# A minibinder against antibiotic biosynthesis monooxygenase

The target is antibiotic biosynthesis monooxygenase from an Actinomycetes bacterium.

Target sequence: MSPPMIIIAGTISFDPAKREALETGFAAMQAETLQEAGCGSYEIYNSRTEAGTVLIFEKWESEEALAAHMVSPHMAAFGGVMGAIGITGIDINKYSGATEGPLR

Starting binder: SYRKISEEEVIRVFEKYFGEPPPEEIWPWFKQIIKSHNSDDPEEREKARSSFLFLSQVLRIVGDLLSEEARRKYERLMRELRRRKFGER

This is the structural model for those sequences.
């Protein structure tokens, strides 16, 4: 019996000219985050229709793991990247109680 | 124009909503934002605004992991800091 999966998902909007800087900063954040206990997935995806918007998608095995991540030094460093890029919008939500399984 | 904000002012807002100073784990991040916000360089102030928006989302999640009450307190705290022009353009 698996513990419930926690999903963090949402959008970050920014000046499209800053996409390379975002991707570079996110790669550094991702490299640290994937080493954390309880991180299942940690990735961003470009919007096909809005050049300056990414979807962030994260899977966490527990609330304890997510809590440690939220106050990590690399989270604060990524906050600096967000400052340097200049974000124009952000809407990230937590989804709890999900059970992961095949579509069939 | 903008209004400078002190570390003491931010600490007072935390004490108002939580009865204690900012968590040690996030305080260095707030200090960086305060420094950038108080800069004479408008580009540095814009960096503070963007970082503040991101931190607002982080703290909303941190609060939610504790309780609905903690989430609401963080939301109110960040809204009050925004009204004081902290992180606003």
């Amino acid at each position: 019996m698996s513990p419930p999966m926690i999903i963090i998902a949402g959008t970050i909007s920014f000046d499209p000219a800053k996409r390379e800087a975002l991707e570079t900063g996110f790669a550094a954040m991702q490299a640290e985050t994937l080493q954390e206990a309880g991180c299942g997935s940690y990735e961003i995806y470009n919007s096909r229709t809005e050049a300056g918007t990414v979807l962030i998608f994260e899977k966490w095995e527990s609330e304890e793991a997510l809590a440690a991540h939220m106050v990590s030094p690399h989270m604060a460093a990524f906050g600096g990247v967000m400052g340097a890029i200049g974000i124009t919008g952000i809407d990230i939500n937590k989804y709890s109680g999900a059970t992961e399984g095949p579509l069939r | 124009s903008y209004r400078k904000i002190s570390e003491e002012e931010v600490i007072r807002v935390f004490e108002k909503y939580f009865g204690e100073p900012p968590p040690e784990e996030i305080w260095p991040w707030f200090k960086q934002i305060i420094k950038s916000h108080n800069s004479d360089d408008p580009e540095e102030r814009e960096k503070a605004r963007s970082s503040f928006l991101f931190l607002s989302q982080v703290l909303r999640i941190v609060g939610d992991l504790l309780s609905e009450e903690a989430r609401r307190k963080y939301e109110r705290l960040m809204r009050e800091l925004r009204r004081r022009k902290f992180g606003e353009r």

All structures and changes in binding described here are computed predictions, not measurements.

## Binder helix 3 along the target surface

The starting design is the first reference, and the first mutant made from it is L53R + I61V. Binder L53 rests against target I87 and I90, and binder I61 against target M70. The mutant scores far below the reference and is dropped. It cannot be placed reliably on the target, so its contacts are unknown. A charge beside two isoleucines is probably unfavorable, and valine may fall short of the methionine, but the two effects cannot be separated.

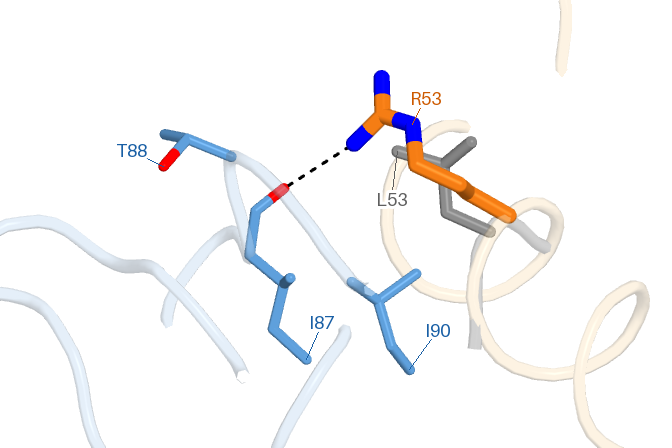
Binder edit L53R, with the old side chain in gray, the new one in orange, and target I87, T88 and I90 in blue. Throughout, dashed lines are the polar contacts of just the one model drawn; the text goes by what most predictions agree on, which may be fewer bonds.

F54A + V62L changes a ring that lies among target M75, F78, G79, M82 and I90, and a valine that touches target M70. This pair also scores far below the reference, with no dependable binding geometry. Cutting such a broadly engaged ring down to a methyl group plausibly leaves a hole in the interface, though the longer leucine could contribute.

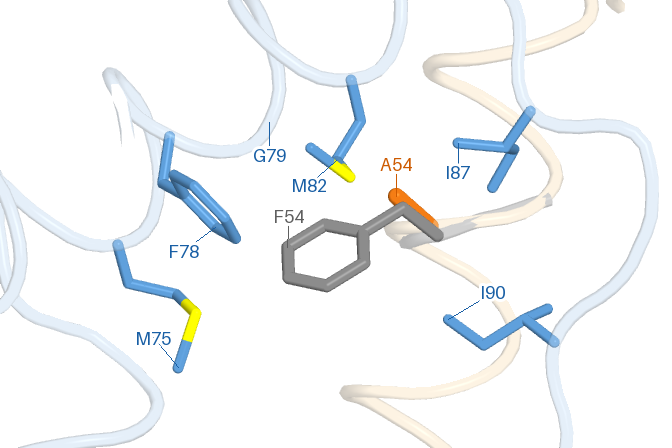
F54A, laid onto the reference pose, with target M75, F78, G79, M82, I87 and I90.

In K47L + L65M, the old lysine touches target G83 and A84, and the old leucine meets target E63, L66, A67 and K94. The result falls far below the reference. Binder L47 keeps the same partners, but M65 loses target E63, and binder R60 loses its hydrogen bond to target N93. These modest changes do not readily explain so large a drop.

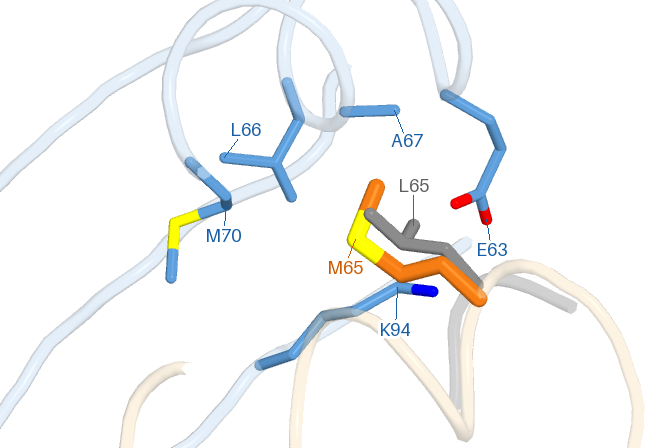
L65M among target E63, L66, A67, M70 and K94.

Q57G + V58F edits two neighbors. Binder Q57 touches target I90 and hydrogen-bonds to the backbone of target I92, while V58 sits against target M70 and M75. The mutant scores far below the reference, and its placement is uncertain. Glycine cannot make the side-chain hydrogen bond and tends to destabilize helices, and phenylalanine may crowd the methionines.

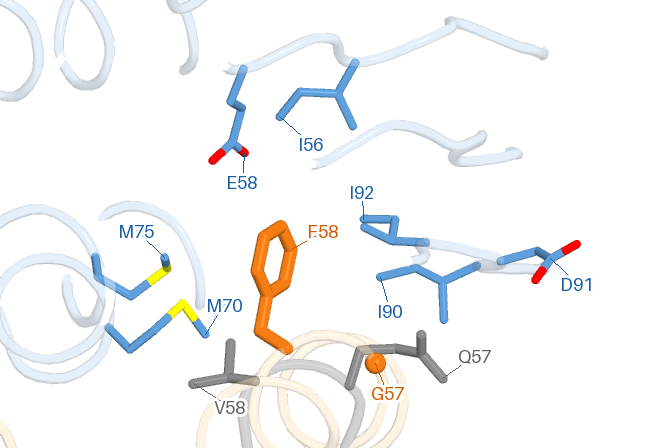
Q57G and V58F, with target residues including M70, M75, I90 and I92.

## The target helix from A76 to A84

K47Y + S51M replaces the lysine beside target G83 and A84, along with a serine that hydrogen-bonds to the backbone of target G79. It scores above the starting design and becomes the reference. Binder Y47 keeps the lysine's partners and adds target G80, while M51 trades the hydrogen bond for packing against G79. Glycines and alanines leave this face of the target helix open, which may suit larger side chains that can lie across it. Either edit could be responsible.

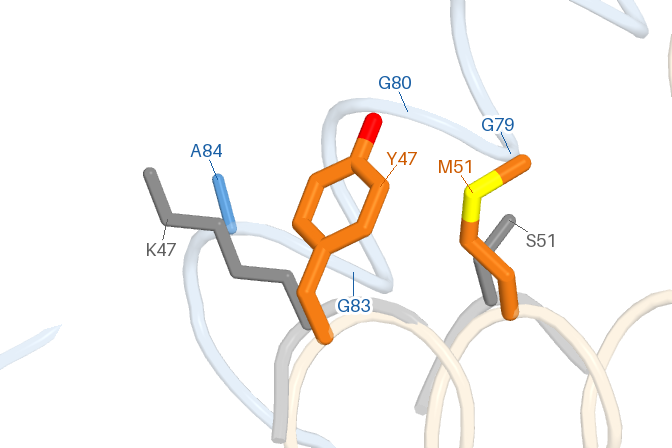
K47Y and S51M facing target G79, G80, G83 and A84.

Y47Q + L55Y changes that tyrosine, which covers target G80, G83 and A84, and a leucine with no consistent target contact. Scoring above the reference, this mutant takes its place, with M51 carried along. Binder Q47 gives up G80, but Y55 lies against target G79 and hydrogen-bonds to the backbone of target A76, as binder Q32 now does too. Binder W29 shifts from target M75 to M70 and V71, and binder S50 leaves target G83. The new bonds to A76 are a plausible source of the gain, although neither edit is tested alone.

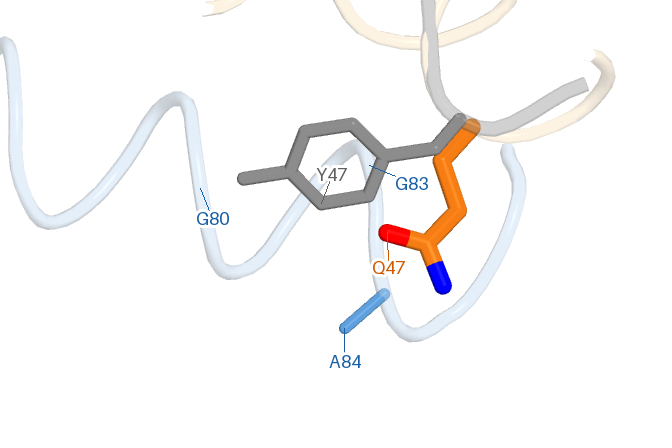
Y47Q next to target G80, G83 and A84.

Q32M + Q47Y replaces two glutamines, the first bonded to the backbone of target A76 and the second touching target G83 and A84. The pair scores far below the reference. Binder M32 only grazes target A76 and G80, and Y47 does not regain G80. Binder Y55 adds packing against A76, but W29 loses target M70 and V71, and the salt bridge from binder D64 to target K94 breaks. Since Y47 belonged to an earlier reference, the missing Q32 hydrogen bond is the likelier cause.

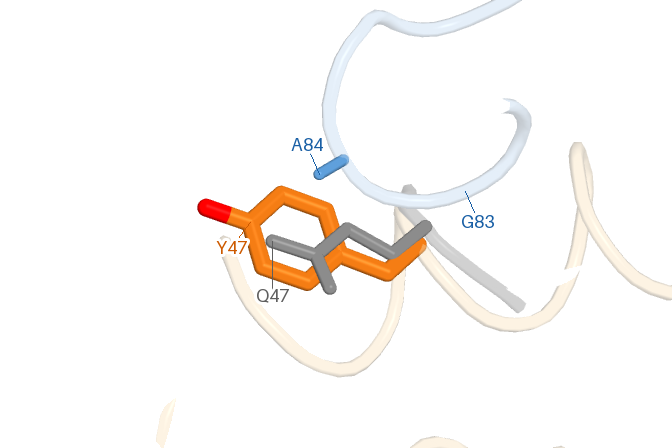
Q47Y beside target G83 and A84.

Q32M + Y55V edits both binder residues that hydrogen-bond to target A76, of which Y55 also covers target G79. This mutant scores below the reference and is set aside. Binder M32 skims the surface, V55 makes no lasting contact, and M51 picks up target G83. The loss fits a useful role for the A76 bonds, though the contacts leave unclear why removing both costs less than the previous pair of edits.

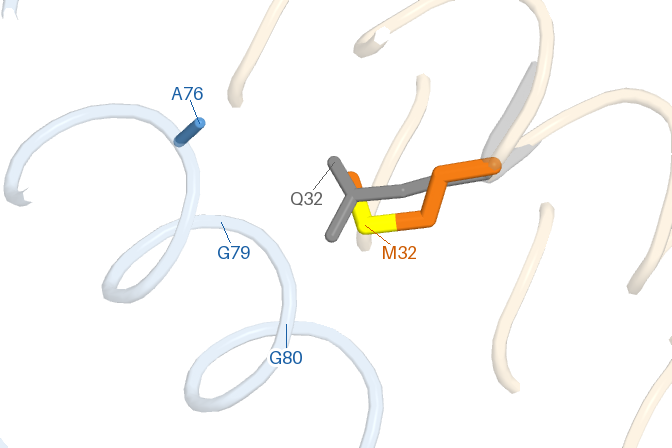
Q32M near target A76, G79 and G80.

## Target M70, V71 and the I87 loop

I26V + I61V trims a carbon from each of two isoleucines. Binder I26 only brushes target V71, whereas I61 now sits against target I8 and M70. The mutant lands far below the reference. Binder V26 still brushes V71, but V61 leaves its hydrophobic partners for target N93 and K94. The D64 salt bridge also goes, as do the contacts of binder W29 with target V71 and binder L65 with target A67. Both mutants containing I61V fare badly, suggesting that this position needs the reach of isoleucine.

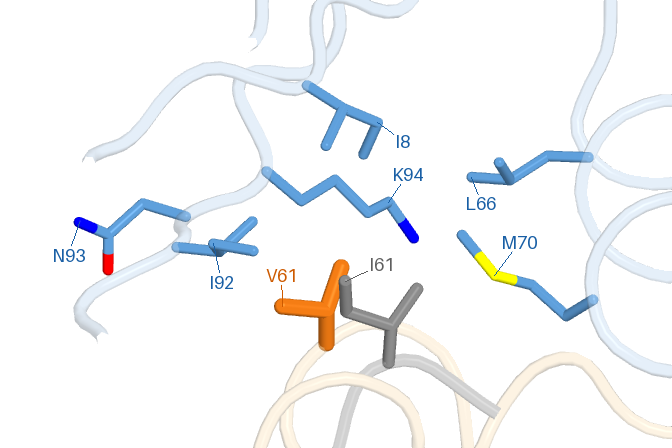
I61V with target I8, L66, M70, I92, N93 and K94.

In E25W + S50M, the old glutamate leans on target V71, and the old serine touches target G86 and hydrogen-bonds to the backbone of target I87. The mutant scores far below the reference and yields no trustworthy model of the complex. Methionine cannot reproduce the serine's bond, and either larger side chain might be hard to accommodate.

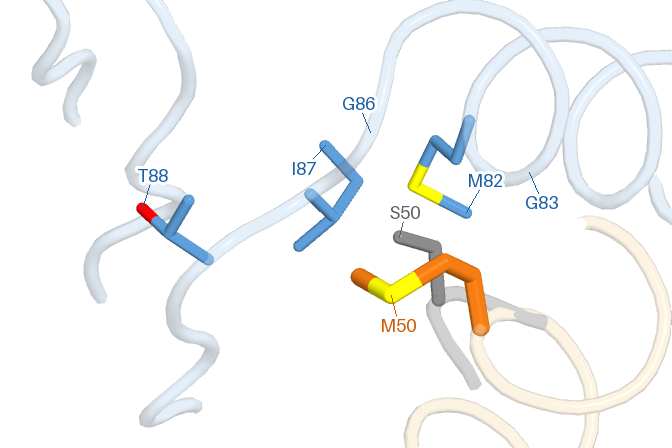
S50M with target M82, G83, G86, I87 and T88.

E25H + S50K puts polar replacements at the same sites, where E25 meets target V71 and S50 meets target G86 and I87. Again the score is far below the reference, with no clear binding arrangement. Added hydrophobicity is therefore unlikely to be the whole problem. Both mutants give up the negative charge at 25 and the small hydroxyl side chain at 50, and either loss may matter.

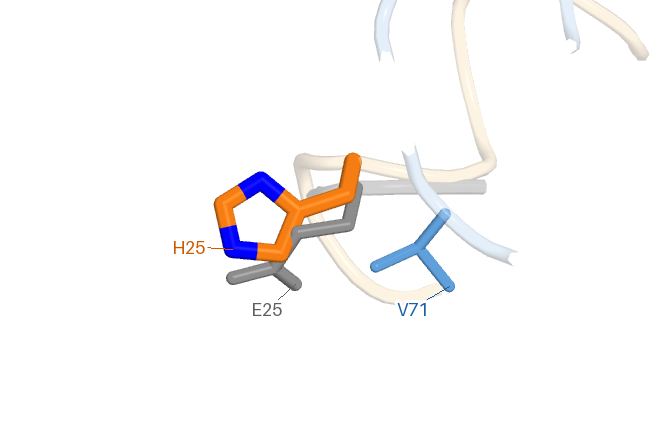
E25H, superimposed on the reference pose, beside target V71.

## The target face from E63 to M82

V58L + L65M alters the valine touching target M70 and the leucine touching target E63, L66, A67 and K94. It scores about level with the reference and is not carried forward. Binder L58 adds target M75, and M65 retains the leucine's partners. Meanwhile binder W29 loses target M70 and A76, and the D64 salt bridge opens, so gains and losses may cancel. Methionine at 65 appears tolerable here, which casts some suspicion on K47L in their earlier pairing.

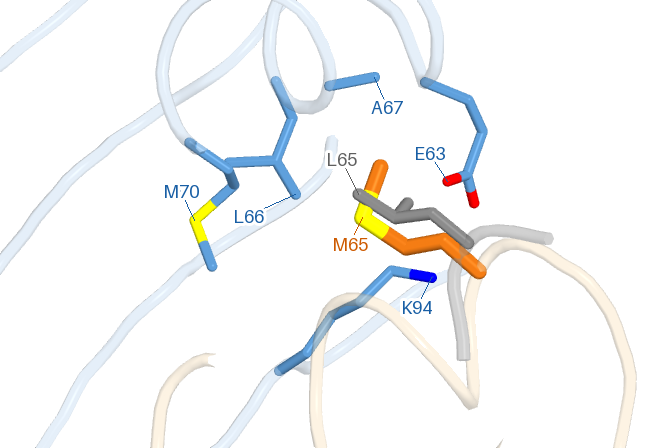
L65M against target E63, L66, A67, M70 and K94.

I26T + F54Y introduces a hydroxyl at each of two nonpolar positions. Binder I26 has a glancing contact with target V71, and F54 is surrounded by target M75, F78, G79, M82 and I90. The combination scores far below the reference. Binder T26 has no stable contact, and Y54 loses M75 and I90. Binder M51 gains target G83, but the D64 salt bridge and the L65 contact with target K94 disappear. A likely explanation is that the hydrophobic pocket accepts the tyrosine hydroxyl poorly, although threonine may share the blame.

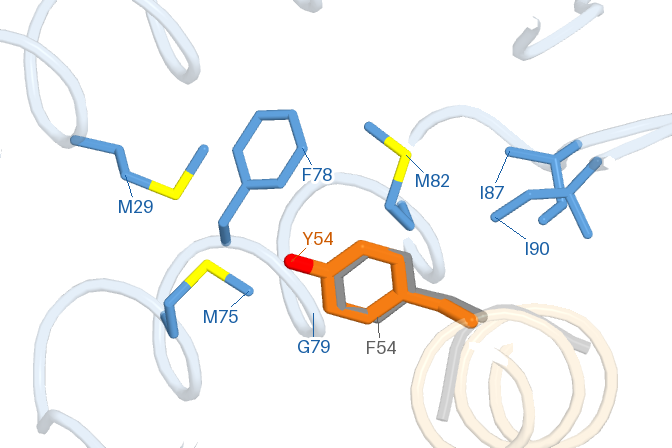
F54Y amid target M29, M75, F78, G79, M82, I87 and I90.

W29F + V62Y shrinks a ring that touches target M70, V71 and A76, and enlarges a side chain that touches only M70. This mutant scores above the reference and replaces it. Binder Y62 spreads over target A67, M70 and V71, while F29 settles on target M75 and A76, and binder V58 regains M75. The edits may be complementary, with tyrosine covering the surface that tryptophan vacates.

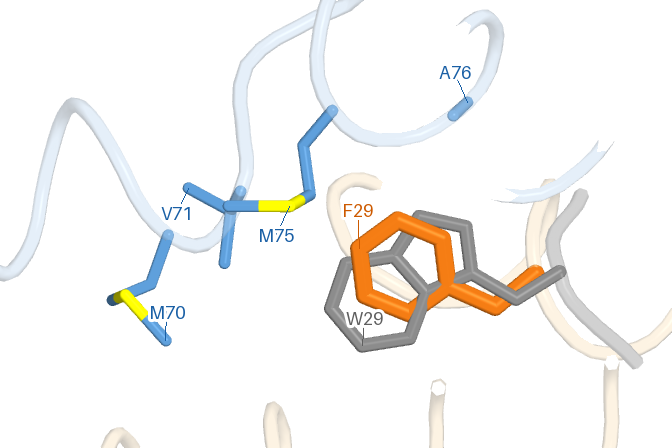
W29F with target M70, V71, M75 and A76.

## The target loop and strand from G86 to I92

I26W + S50Y places aromatic rings where I26 now rests on target V71 and where S50 touches target G86 and bonds to the backbone of target I87. The mutant scores below the reference, which is kept. Binder W26 still meets only V71. Binder Y50 covers target G83, G86 and I87 without the hydrogen bond, while L53 gains target I90 and I61 loses target I8. Wider packing seems not to make up for the serine's bond, though the tryptophan may have its own cost.

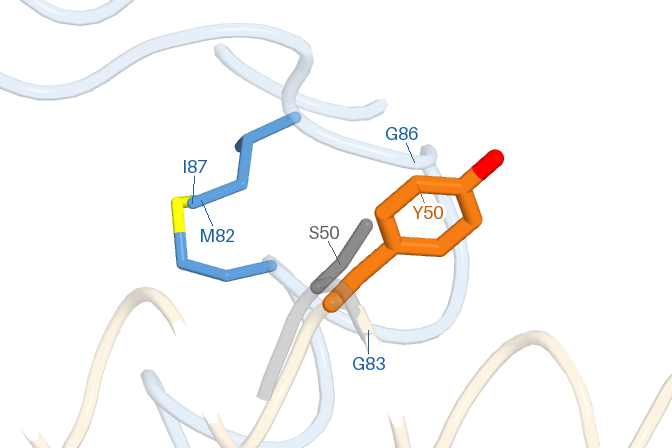
S50Y alongside target M82, G83, G86 and I87.

L53G + R60Y changes a leucine lying on target I87 and an arginine that hydrogen-bonds to the backbone of target I92. It scores far below the reference, and no binding position can be assigned with confidence. Glycine removes the hydrophobic side chain and may loosen helix 3, while tyrosine may be unable to reach the strand as the flexible arginine does.

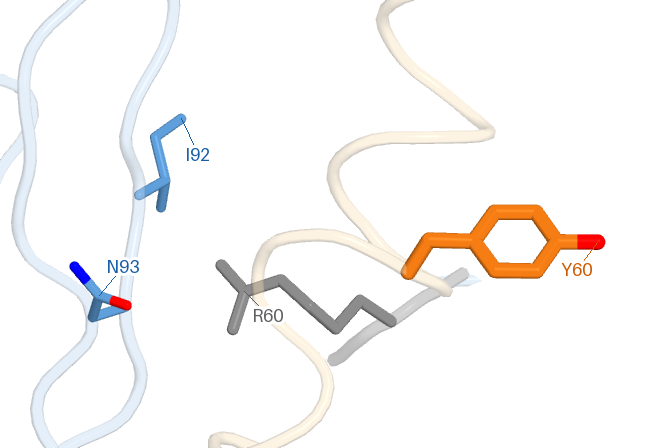
R60Y, laid onto the reference pose, near target I92 and N93.

## The whole interface

The best design is the reference reached with W29F + V62Y. It differs from the start by W29F + K47Q + S51M + L55Y + V62Y and scores far above it, with a confidently predicted interface.

Final binder: SYRKISEEEVIRVFEKYFGEPPPEEIWPFFKQIIKSHNSDDPEEREQARSMFLFYSQVLRIYGDLLSEEARRKYERLMRELRRRKFGER

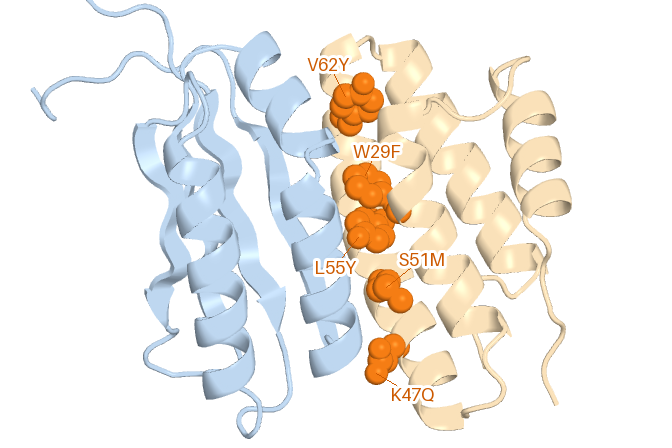
The final complex, with the target in pale blue, the binder in pale orange, and side chains that differ from the start as orange spheres.

The predictions favor a hydrophobic face on binder helix 3, with phenylalanine at 54 among target M75, F78, M82 and I90. Aliphatic side chains support it: leucine at 53, isoleucine at 61, and valine at 58 with leucine at 65, where the pair L58 and M65 does about as well. Aromatic F29 and Y62 together suit the target surface from A67 to A76, and M51 and Q47 cover the small target residues G79, G83 and A84.

Around this core, the predictions favor side chains that hydrogen-bond to the target backbone: binder Q32 and Y55 to A76, S50 to I87, and Q57 and R60 to I92. Binder E25 stays beside target V71, and D64 pairs with target K94, although one mutant loses that salt bridge at no net cost.

Because the edits come in pairs, warnings about single positions are inferences. The predictions argue against glycine at 53 or 57, a charge at 53, alanine or tyrosine at 54, valine at 61, methionine at 32, and large side chains in place of S50.